Target, the chaperone SicP: MNTMDMHKEYLALLGERLGLPLSFDDNRQCLLMLDEQLLLALQADDQGWTLRGLLGKVSPDRGAAFWRELLMMNLELHAQRAGALAYEPEAQALLYLERIEEPGDTAAVFERLEIFTNRQEKLSAMVRDTEQLRGK

Starting nanobody: EVQLVESGGGLVQPGGSLRLSCAASGFDLDLYSMSWVRQAPGKGLEWIGRIGVSGSTNYNPSLKSLVTISRDNSKNTLYLQMNSLRAEDTATYYCAREDRFYRGGFTIWGQGTTVTVSS

Backbone model:
């Protein structure tokens, strides 16, 4: 079984667990909406998966204090050996990114996804709180 | 090894208050949503409430005025504060870790701590 067949098998098992028919599209990507609010993308390649979680839309015109806060959050994420915050300017999207290299068995992949989506949820709330306080 | 250990149960008089603790080991408590559940003697499980990763809480409507869930991430510990206790609150109380990919299920939970409300 090659690596891509293994990724397809893991996605199928995830779909069974969620009660959803999941598959990769022509770009090796699967989009998910969890809890009617967490939007994320699973991107497969020959080595593993890239996870991209939407944290929110943010205007590029936010003040320097907001962007410094995000960099401080990245410092903390790095200390935890977690992923990173990133900004995609064309969509004005703030993202949380993680990489899963050589994902092992399905239990390991599912645990990594659990932690990823929990971090995505927590970071989304932190970004909203930061926007609310500083936006006044 | 991932573990949850409840403590703080015991005998309390009606109208009293009690705070239960749930110590987590083997994982970071602040990376998971957590629930409290209880089981009265001879009864099924009753969900008490939860605290999410963001700190937001949700409670069983029948218990909302009587309970408060909190956590202290520096101690990796979850708490259940119960007030105005009644005989029907006699139960074994469990904390449980919520997993998003097991809908409505809990993958990790402790052995429980027993609360007896009696005169």
């Amino acid at each position: 079984m090659n690596t891509m067949d293994m990724h397809k098998e893991y996605l199928a098992l995830l779909g069974e667990r969620l009660g959803l028919p999941l598959s990769f599209d022509d770009n090796r990507q699967c989009l998910l909406m969890l809890d009617e609010q967490l939007l994320l993308a699973l991107q497969a390649d020959d080595q593993g998966w890239t996870l991209r979680g939407l944290l929110g839309k943010v205007s590029p015109d936010r003040g320097a204090a907001f962007w410094r806060e995000l960099l401080m959050m990245n410092l903390e994420l790095h200390a935890q050996r977690a992923g990173a915050l990133a900004y995609e300017p064309e969509a004005q999207a703030l993202l949380y990114l993680e990489r899963i290299e050589e994902p092992g068995d399905t239990a390991a992949v599912f645990e990594r996804l659990e932690i990823f989506t929990n971090r995505q949820e927590k970071l989304s709330a932190m970004v909203r709180d930061t926007e609310q306080l500083r936006g006044k | 090894e991932v573990q949850l250990v409840e403590s703080g149960g015991g005998l309390v008089q009606p109208g009293g208050s009690l705070r239960l603790s749930c110590a987590a080991s083997g994982f970071d408590l602040d990376l998971y949503s957590m629930s409290w559940v209880r089981q009265a003697p001879g009864k099924g499980l009753e969900w008490i409430g939860r605290i999410g990763v963001s700190g937001s809480t949700n409670y069983n409507p029948s218990l909302k005025s009587l309970v408060t869930i909190s956590r202290d991430n520096s101690k990796n510990t979850l708490y259940l504060q119960m007030n105005s206790l009644r005989a029907e609150d006699t139960a074994t109380y469990y904390c449980a870790r919520e997993d998003r990919f097991y809908r409505g299920g809990f993958t990790i939970w402790g052995q429980g701590t027993t609360v007896t409300v009696s005169s």

The site on SicP combines a helical stretch from Phe110 to Ala125, another around Leu14 to Leu18, and nearby Leu34, Asp35 and Leu38, mixing hydrophobic and charged side chains. All structures and outcomes here are computed, not measured. Numbering is sequential along each chain rather than by an antibody scheme. Every mutation is in the nanobody and is made on the parent, the best design so far.

What happens with Leu31 to Phe in CDR1 and Val53 to Ile in CDR2? Leu31 rests against target Arg119, and Val53 against Asn118, Glu121 and Lys122.

Result: Predicted affinity falls sharply, and no reliable pose emerges. Added bulk at either position may be responsible.

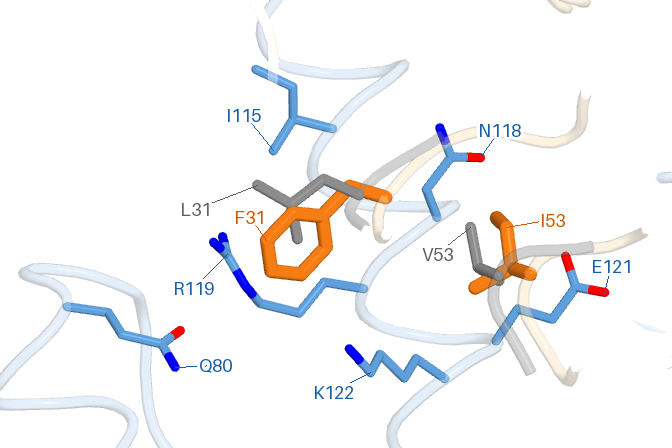
Leu31 to Phe and Val53 to Ile near Asn118 and Arg119, with old side chains gray, new ones orange and target residues blue. Each close-up shows one of several predicted models, with close polar atoms joined by dashes; only those that persist from model to model count as bonds in the text.

What about Leu31 to Tyr with Tyr32 to Ser? Leu31 hydrogen-bonds through its backbone to target Asn118, while Tyr32 lies against Glu114.

Result: The design underperforms badly in silico and cannot be placed with confidence. An aromatic ring may fit poorly at 31, though neither design isolates it.

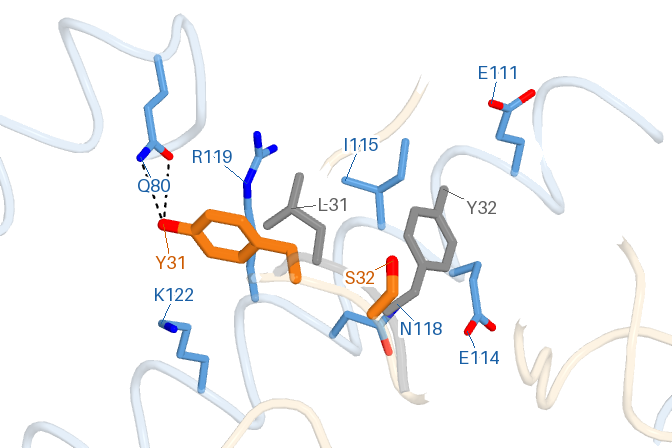
Leu31 to Tyr and Tyr32 to Ser near target Glu114 and Arg119.

How does Val53 to Tyr fare with Asp99 to His in CDR3? Val53 meets the target helix, and Asp99 sits against the like-charged Glu114.

Result: Predicted affinity is far lower, with an uncertain pose. Crowding by tyrosine could outweigh any relief of repulsion.

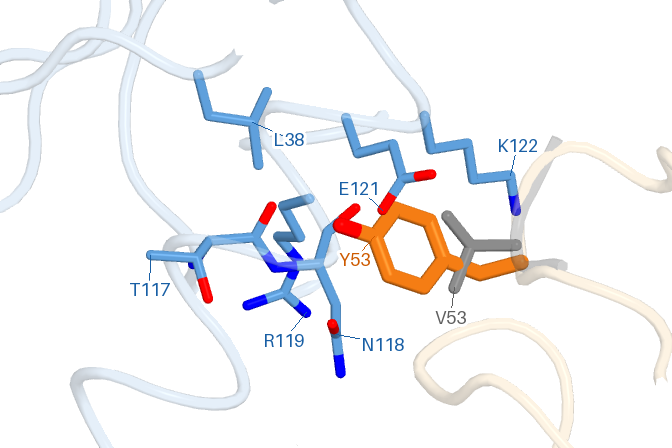
Val53 to Tyr, overlaid on the parent's pose, near target Asn118 and Glu121.

What follows from Leu31 to Asp and Phe101 to Leu? Leu31 touches target Arg119; Phe101, in CDR3, contacts Leu14, Leu18, Leu34, Leu113 and Glu114.

Result: The pair is predicted to be roughly neutral, so the parent stays. Asp31 forms a salt bridge with target Arg119, while Leu101 gains Phe110 but loses Leu14, Leu18 and Leu34. Gains and losses may cancel.

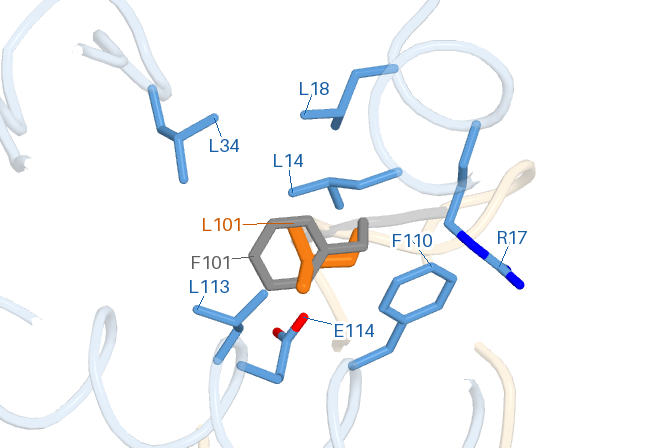
Phe101 to Leu near target Leu14, Phe110 and Leu113.

What if CDR3 takes Arg100 to Gln, Phe101 to Thr and Tyr102 to Gln? Arg100 forms salt bridges with target Asp35 and Glu121, Phe101 covers the leucine patch, and Tyr102 leans on Arg17.

Result: Predicted affinity drops steeply. The pose is unresolved, but losing both charge pairing and hydrophobic bulk is a plausible cause.

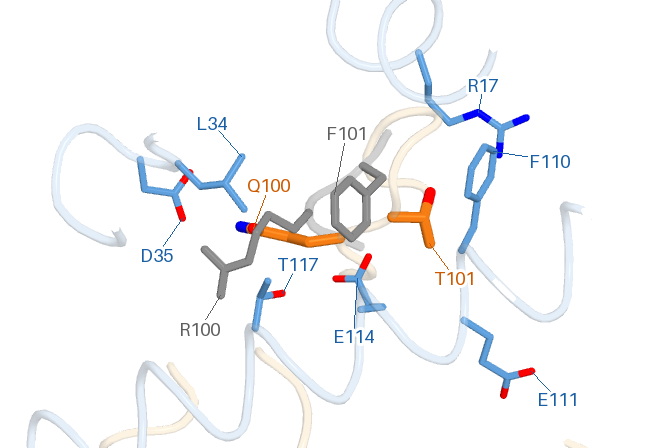
Arg100 to Gln and Phe101 to Thr, overlaid on the parent's pose, near target Asp35 and Glu114.

How do Leu31 to Asp, Val53 to Tyr and Ser54 to Gly combine? The first two positions flank target Asn118; Ser54 grazes Ala125.

Result: They are predicted to be strongly deleterious, leaving no dependable pose. Asp31 was tolerated earlier, so suspicion falls on CDR2.

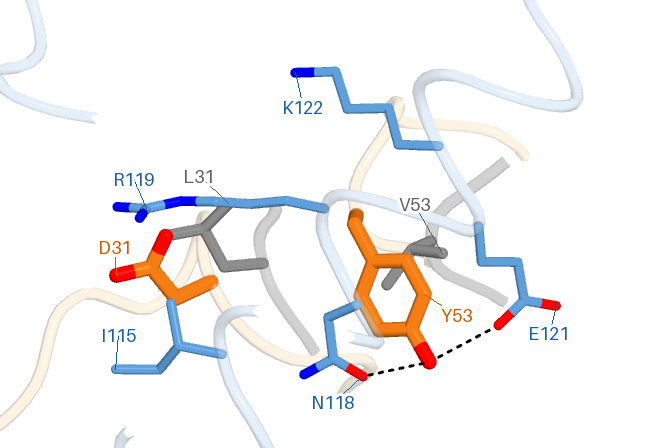
Val53 to Tyr and Leu31 to Asp near target Arg119 and Lys122.

And Tyr32 to Leu, Val53 to Tyr and Ser54 to Ile? The old residues line the target helix from Glu114 to Ala125.

Result: Predicted affinity is much lower, and the placement is unclear. All three designs with Tyr53 fare poorly, suggesting limited room there.

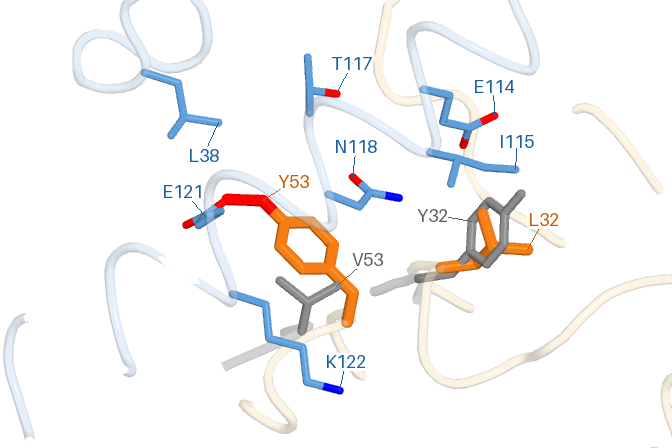
Val53 to Tyr and Tyr32 to Leu near target Glu114 and Glu121.

What comes of Asp30 to Glu, Phe101 to Leu and Tyr102 to Gln? These positions contact target Lys122, the leucine patch and Arg17, respectively.

Result: Predicted affinity is about unchanged, and the parent is kept. Glu30 preserves the salt bridge, Leu101 retains some hydrophobic packing, and Gln102 only brushes target Arg17. Neither aromatic ring appears essential.

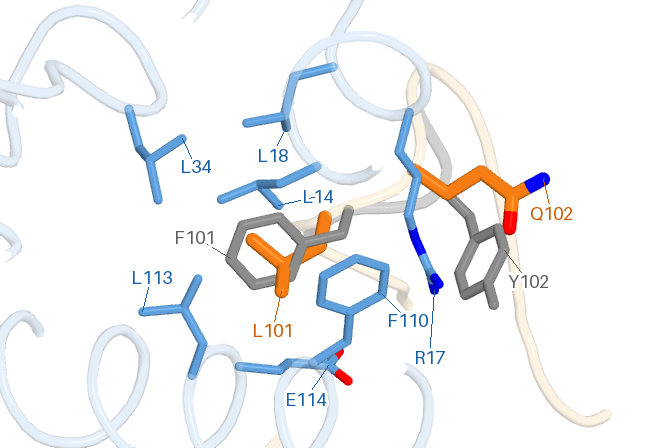
Phe101 to Leu and Tyr102 to Gln near target Arg17 and Phe110.

What about Ser54 to Trp, Arg100 to Phe and Arg103 to Met? Arg100 bridges two target acids, while Ser54 and Arg103 skim target Ala125 and Leu18.

Result: The design underperforms by a wide margin in silico, without a trustworthy pose. Phenylalanine cannot form arginine's salt bridges, which probably contributes.

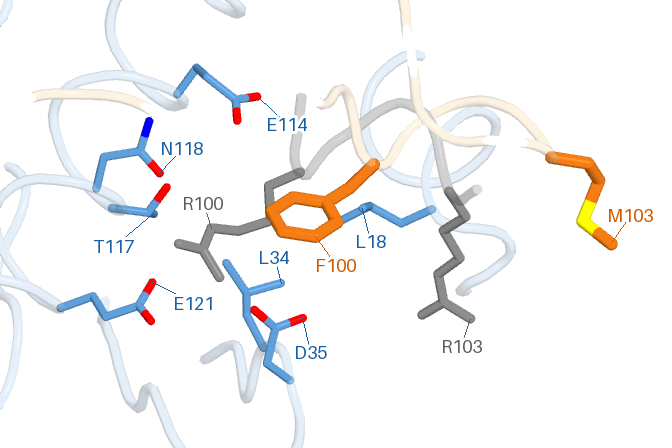
Arg100 to Phe and Arg103 to Met, overlaid on the parent's pose, near target Leu18, Asp35 and Glu121.

How do Leu31 to Gln, Tyr32 to Trp and Glu98 to Arg fare? Leu31 meets target Arg119; Tyr32 and, marginally, Glu98 touch target Glu114.

Result: Predicted affinity falls. The pose is too uncertain for contacts to explain why.

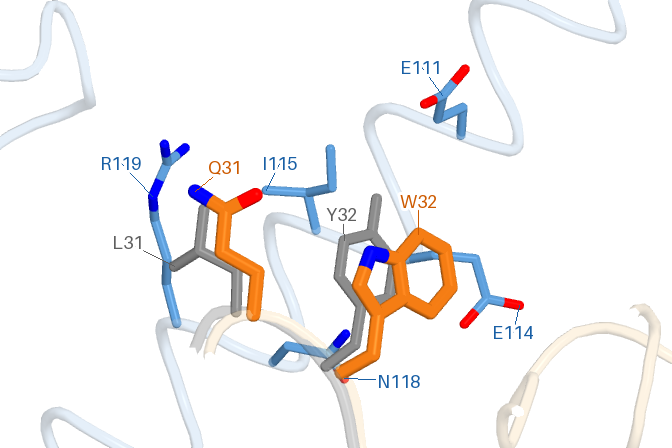
Tyr32 to Trp and Leu31 to Gln near target Glu114 and Arg119.

What happens with Phe101 to Arg and Arg103 to Glu? Phe101 sits among the target leucines, and Arg103 just reaches Leu18.

Result: The pair is predicted to be highly deleterious, and no clear pose forms. A charge at 101 probably suits the hydrophobic patch poorly.

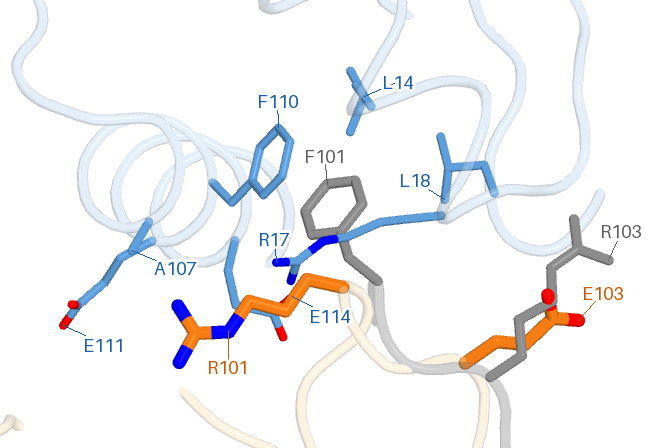
Phe101 to Arg and Arg103 to Glu near target Leu14, Arg17 and Leu18.

What about Asp99 to Glu and Phe101 to Met? Both old residues press against target Glu114, and Phe101 also against the leucines.

Result: Predicted affinity rises, and this design becomes the parent. Glu99 stays near target Glu114 but no longer presses on it, Met101 contacts Leu113 and Glu114, and nanobody Arg103 gains a hydrogen bond to the target Arg17 backbone. The loop may settle more comfortably, though neither mutation can be credited alone.

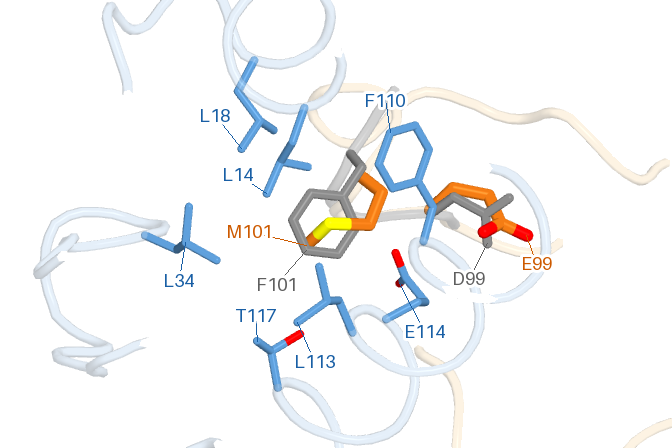
Phe101 to Met and Asp99 to Glu near target Leu113 and Glu114.

How does this parent take Leu31 to Asp and Arg103 to Pro? Leu31 lies against target Arg119, and Arg103 bonds to the Arg17 backbone.

Result: The design underperforms in silico. Asp31 again pairs with target Arg119, but Pro103 trades the hydrogen bond for packing. That loss, or proline's rigidity, may outweigh the salt bridge.

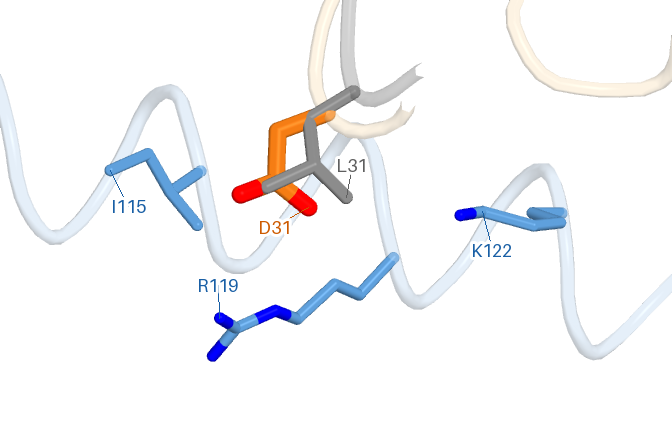
Leu31 to Asp near target Ile115, Arg119 and Lys122.

What follows from Tyr32 to His and Arg103 to Tyr? Tyr32 now only skims target Glu114, Ile115 and Asn118, while Arg103 holds the Arg17 backbone.

Result: Predicted affinity is lower. Both new residues make only glancing contact, and losing the hydrogen bond at 103 may matter.

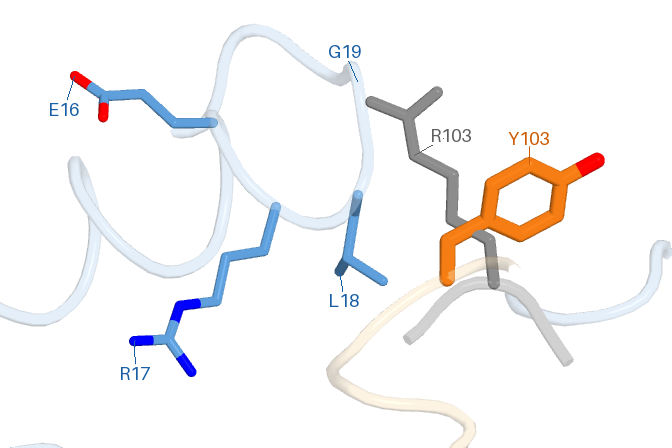
Arg103 to Tyr near target Arg17 and Leu18.

What of Leu31 to Asp, Arg100 to Thr and Arg103 to Glu? Leu31 touches target Arg119, Arg100 pairs with Asp35 and Glu121, and Arg103 bonds to Arg17.

Result: Predicted affinity plunges, with no credible pose. Every design replacing Arg100 does very poorly, which suggests an anchor, although it is never mutated alone.

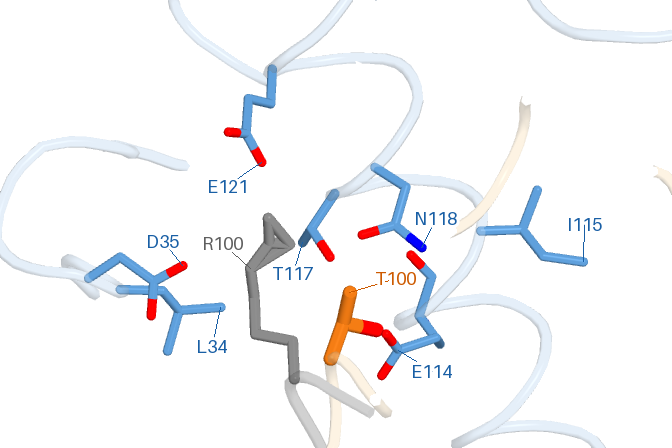
Arg100 to Thr, overlaid on the parent's pose, near target Asp35 and Glu121.

How about Tyr32 to Ala and Arg103 to Lys? Tyr32 lightly touches the target helix, and Arg103 bonds to the Arg17 backbone.

Result: The pair is predicted to be deleterious. Lys103 bonds backbone to backbone with target Arg17 and contacts Leu18, but Ala32 only grazes Asn118, and nanobody Tyr102 loses its hydrogen bond to Arg17. Reduced coverage of the helix may contribute.

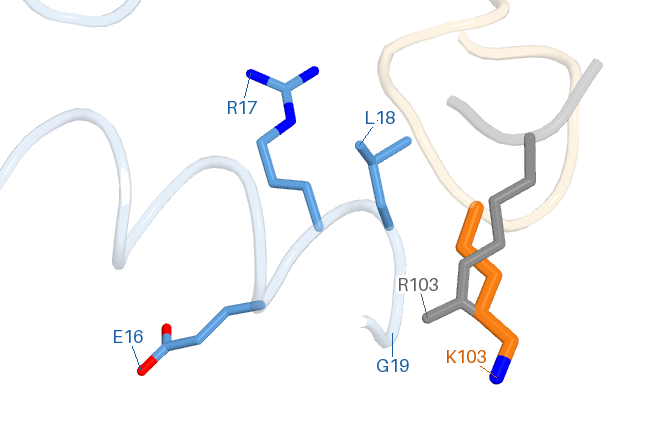
Arg103 to Lys near target Arg17 and Leu18.

What do Tyr32 to Phe and Ser54 to Thr bring? Tyr32 sits loosely by target Glu114 and Ile115, and Ser54 by Ala125.

Result: The design outperforms the parent in silico and replaces it. Phe32 nestles against target Glu114 and Ile115, while Thr54 remains peripheral. Nanobody Arg97 gains a salt bridge to target Glu111, but two underperforming designs have that too, so closer packing at 32 seems the likelier explanation.

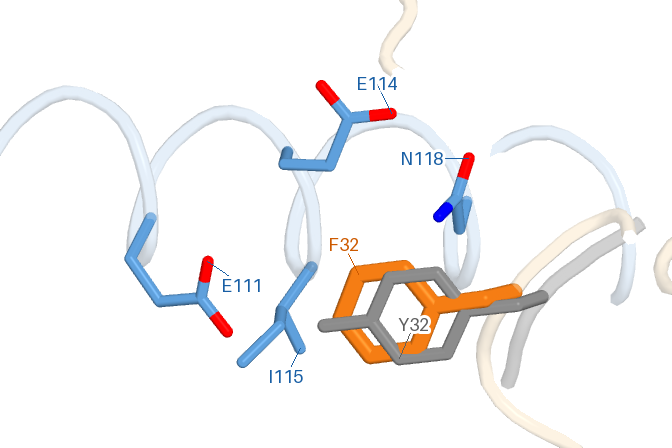
Tyr32 to Phe near target Glu114 and Ile115.

What happens with Met101 to Leu, Tyr102 to Gly and Phe106 to Leu? Met101 now contacts target Leu14, Leu113 and Glu114, Tyr102 lies against and hydrogen-bonds to Arg17, and Phe106 has no stable target contact.

Result: The set is predicted to be beneficial and is kept. Leu101 retains the packing and adds a backbone hydrogen bond to target Arg17, Gly102 scarcely reaches that residue, and Leu106 still lacks a steady contact. Since Leu101 appeared earlier in neutral designs, context may matter, perhaps glycine's flexibility.

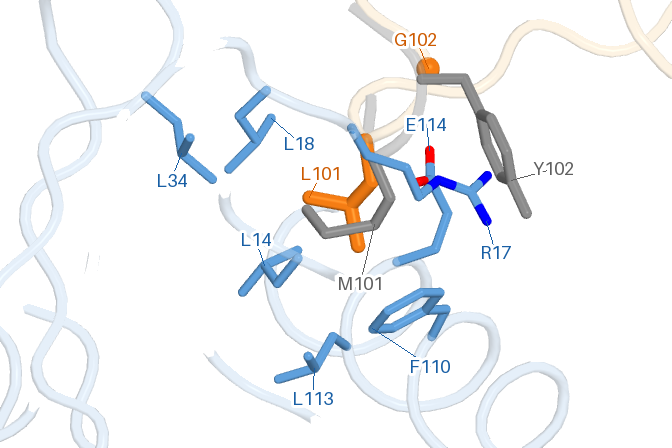
Met101 to Leu and Tyr102 to Gly near target Leu14, Arg17 and Leu113.

The best design overall: EVQLVESGGGLVQPGGSLRLSCAASGFDLDLFSMSWVRQAPGKGLEWIGRIGVTGSTNYNPSLKSLVTISRDNSKNTLYLQMNSLRAEDTATYYCAREERLGRGGLTIWGQGTTVTVSS

It carries Tyr32 to Phe, Ser54 to Thr, Asp99 to Glu, Phe101 to Leu, Tyr102 to Gly and Phe106 to Leu. Its predicted affinity is far higher than the starting nanobody's, with moderate confidence in the modelled interface.

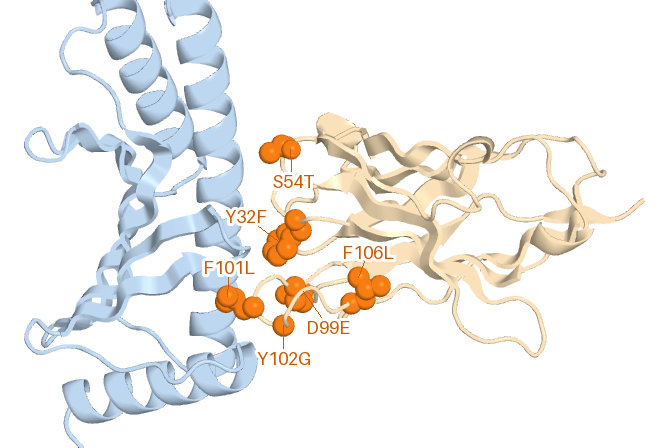
The final complex, with the target pale blue, the nanobody pale orange and mutated side chains as orange spheres.

What does SicP want from a binder? The predictions favor arginine at 100, pairing with target Asp35 and Glu121 and hydrogen-bonding to Thr117 and Asn118. Beside it they favor a hydrophobic residue at 101, not necessarily aromatic, for the leucine patch, and arginine at 103 to reach the target Arg17 backbone. Along the helix, the preferred design places an acid at 30 by target Lys122, leucine at 31 against Arg119, phenylalanine at 32 against Ile115, a compact valine at 53 against Asn118, and arginine at 97 by Glu111.

The predictions disfavor replacing Arg100 or Arg103, polar or charged residues at 101, and aromatic rings at 31 or 53. Because every design combines mutations, each of these preferences remains an inference.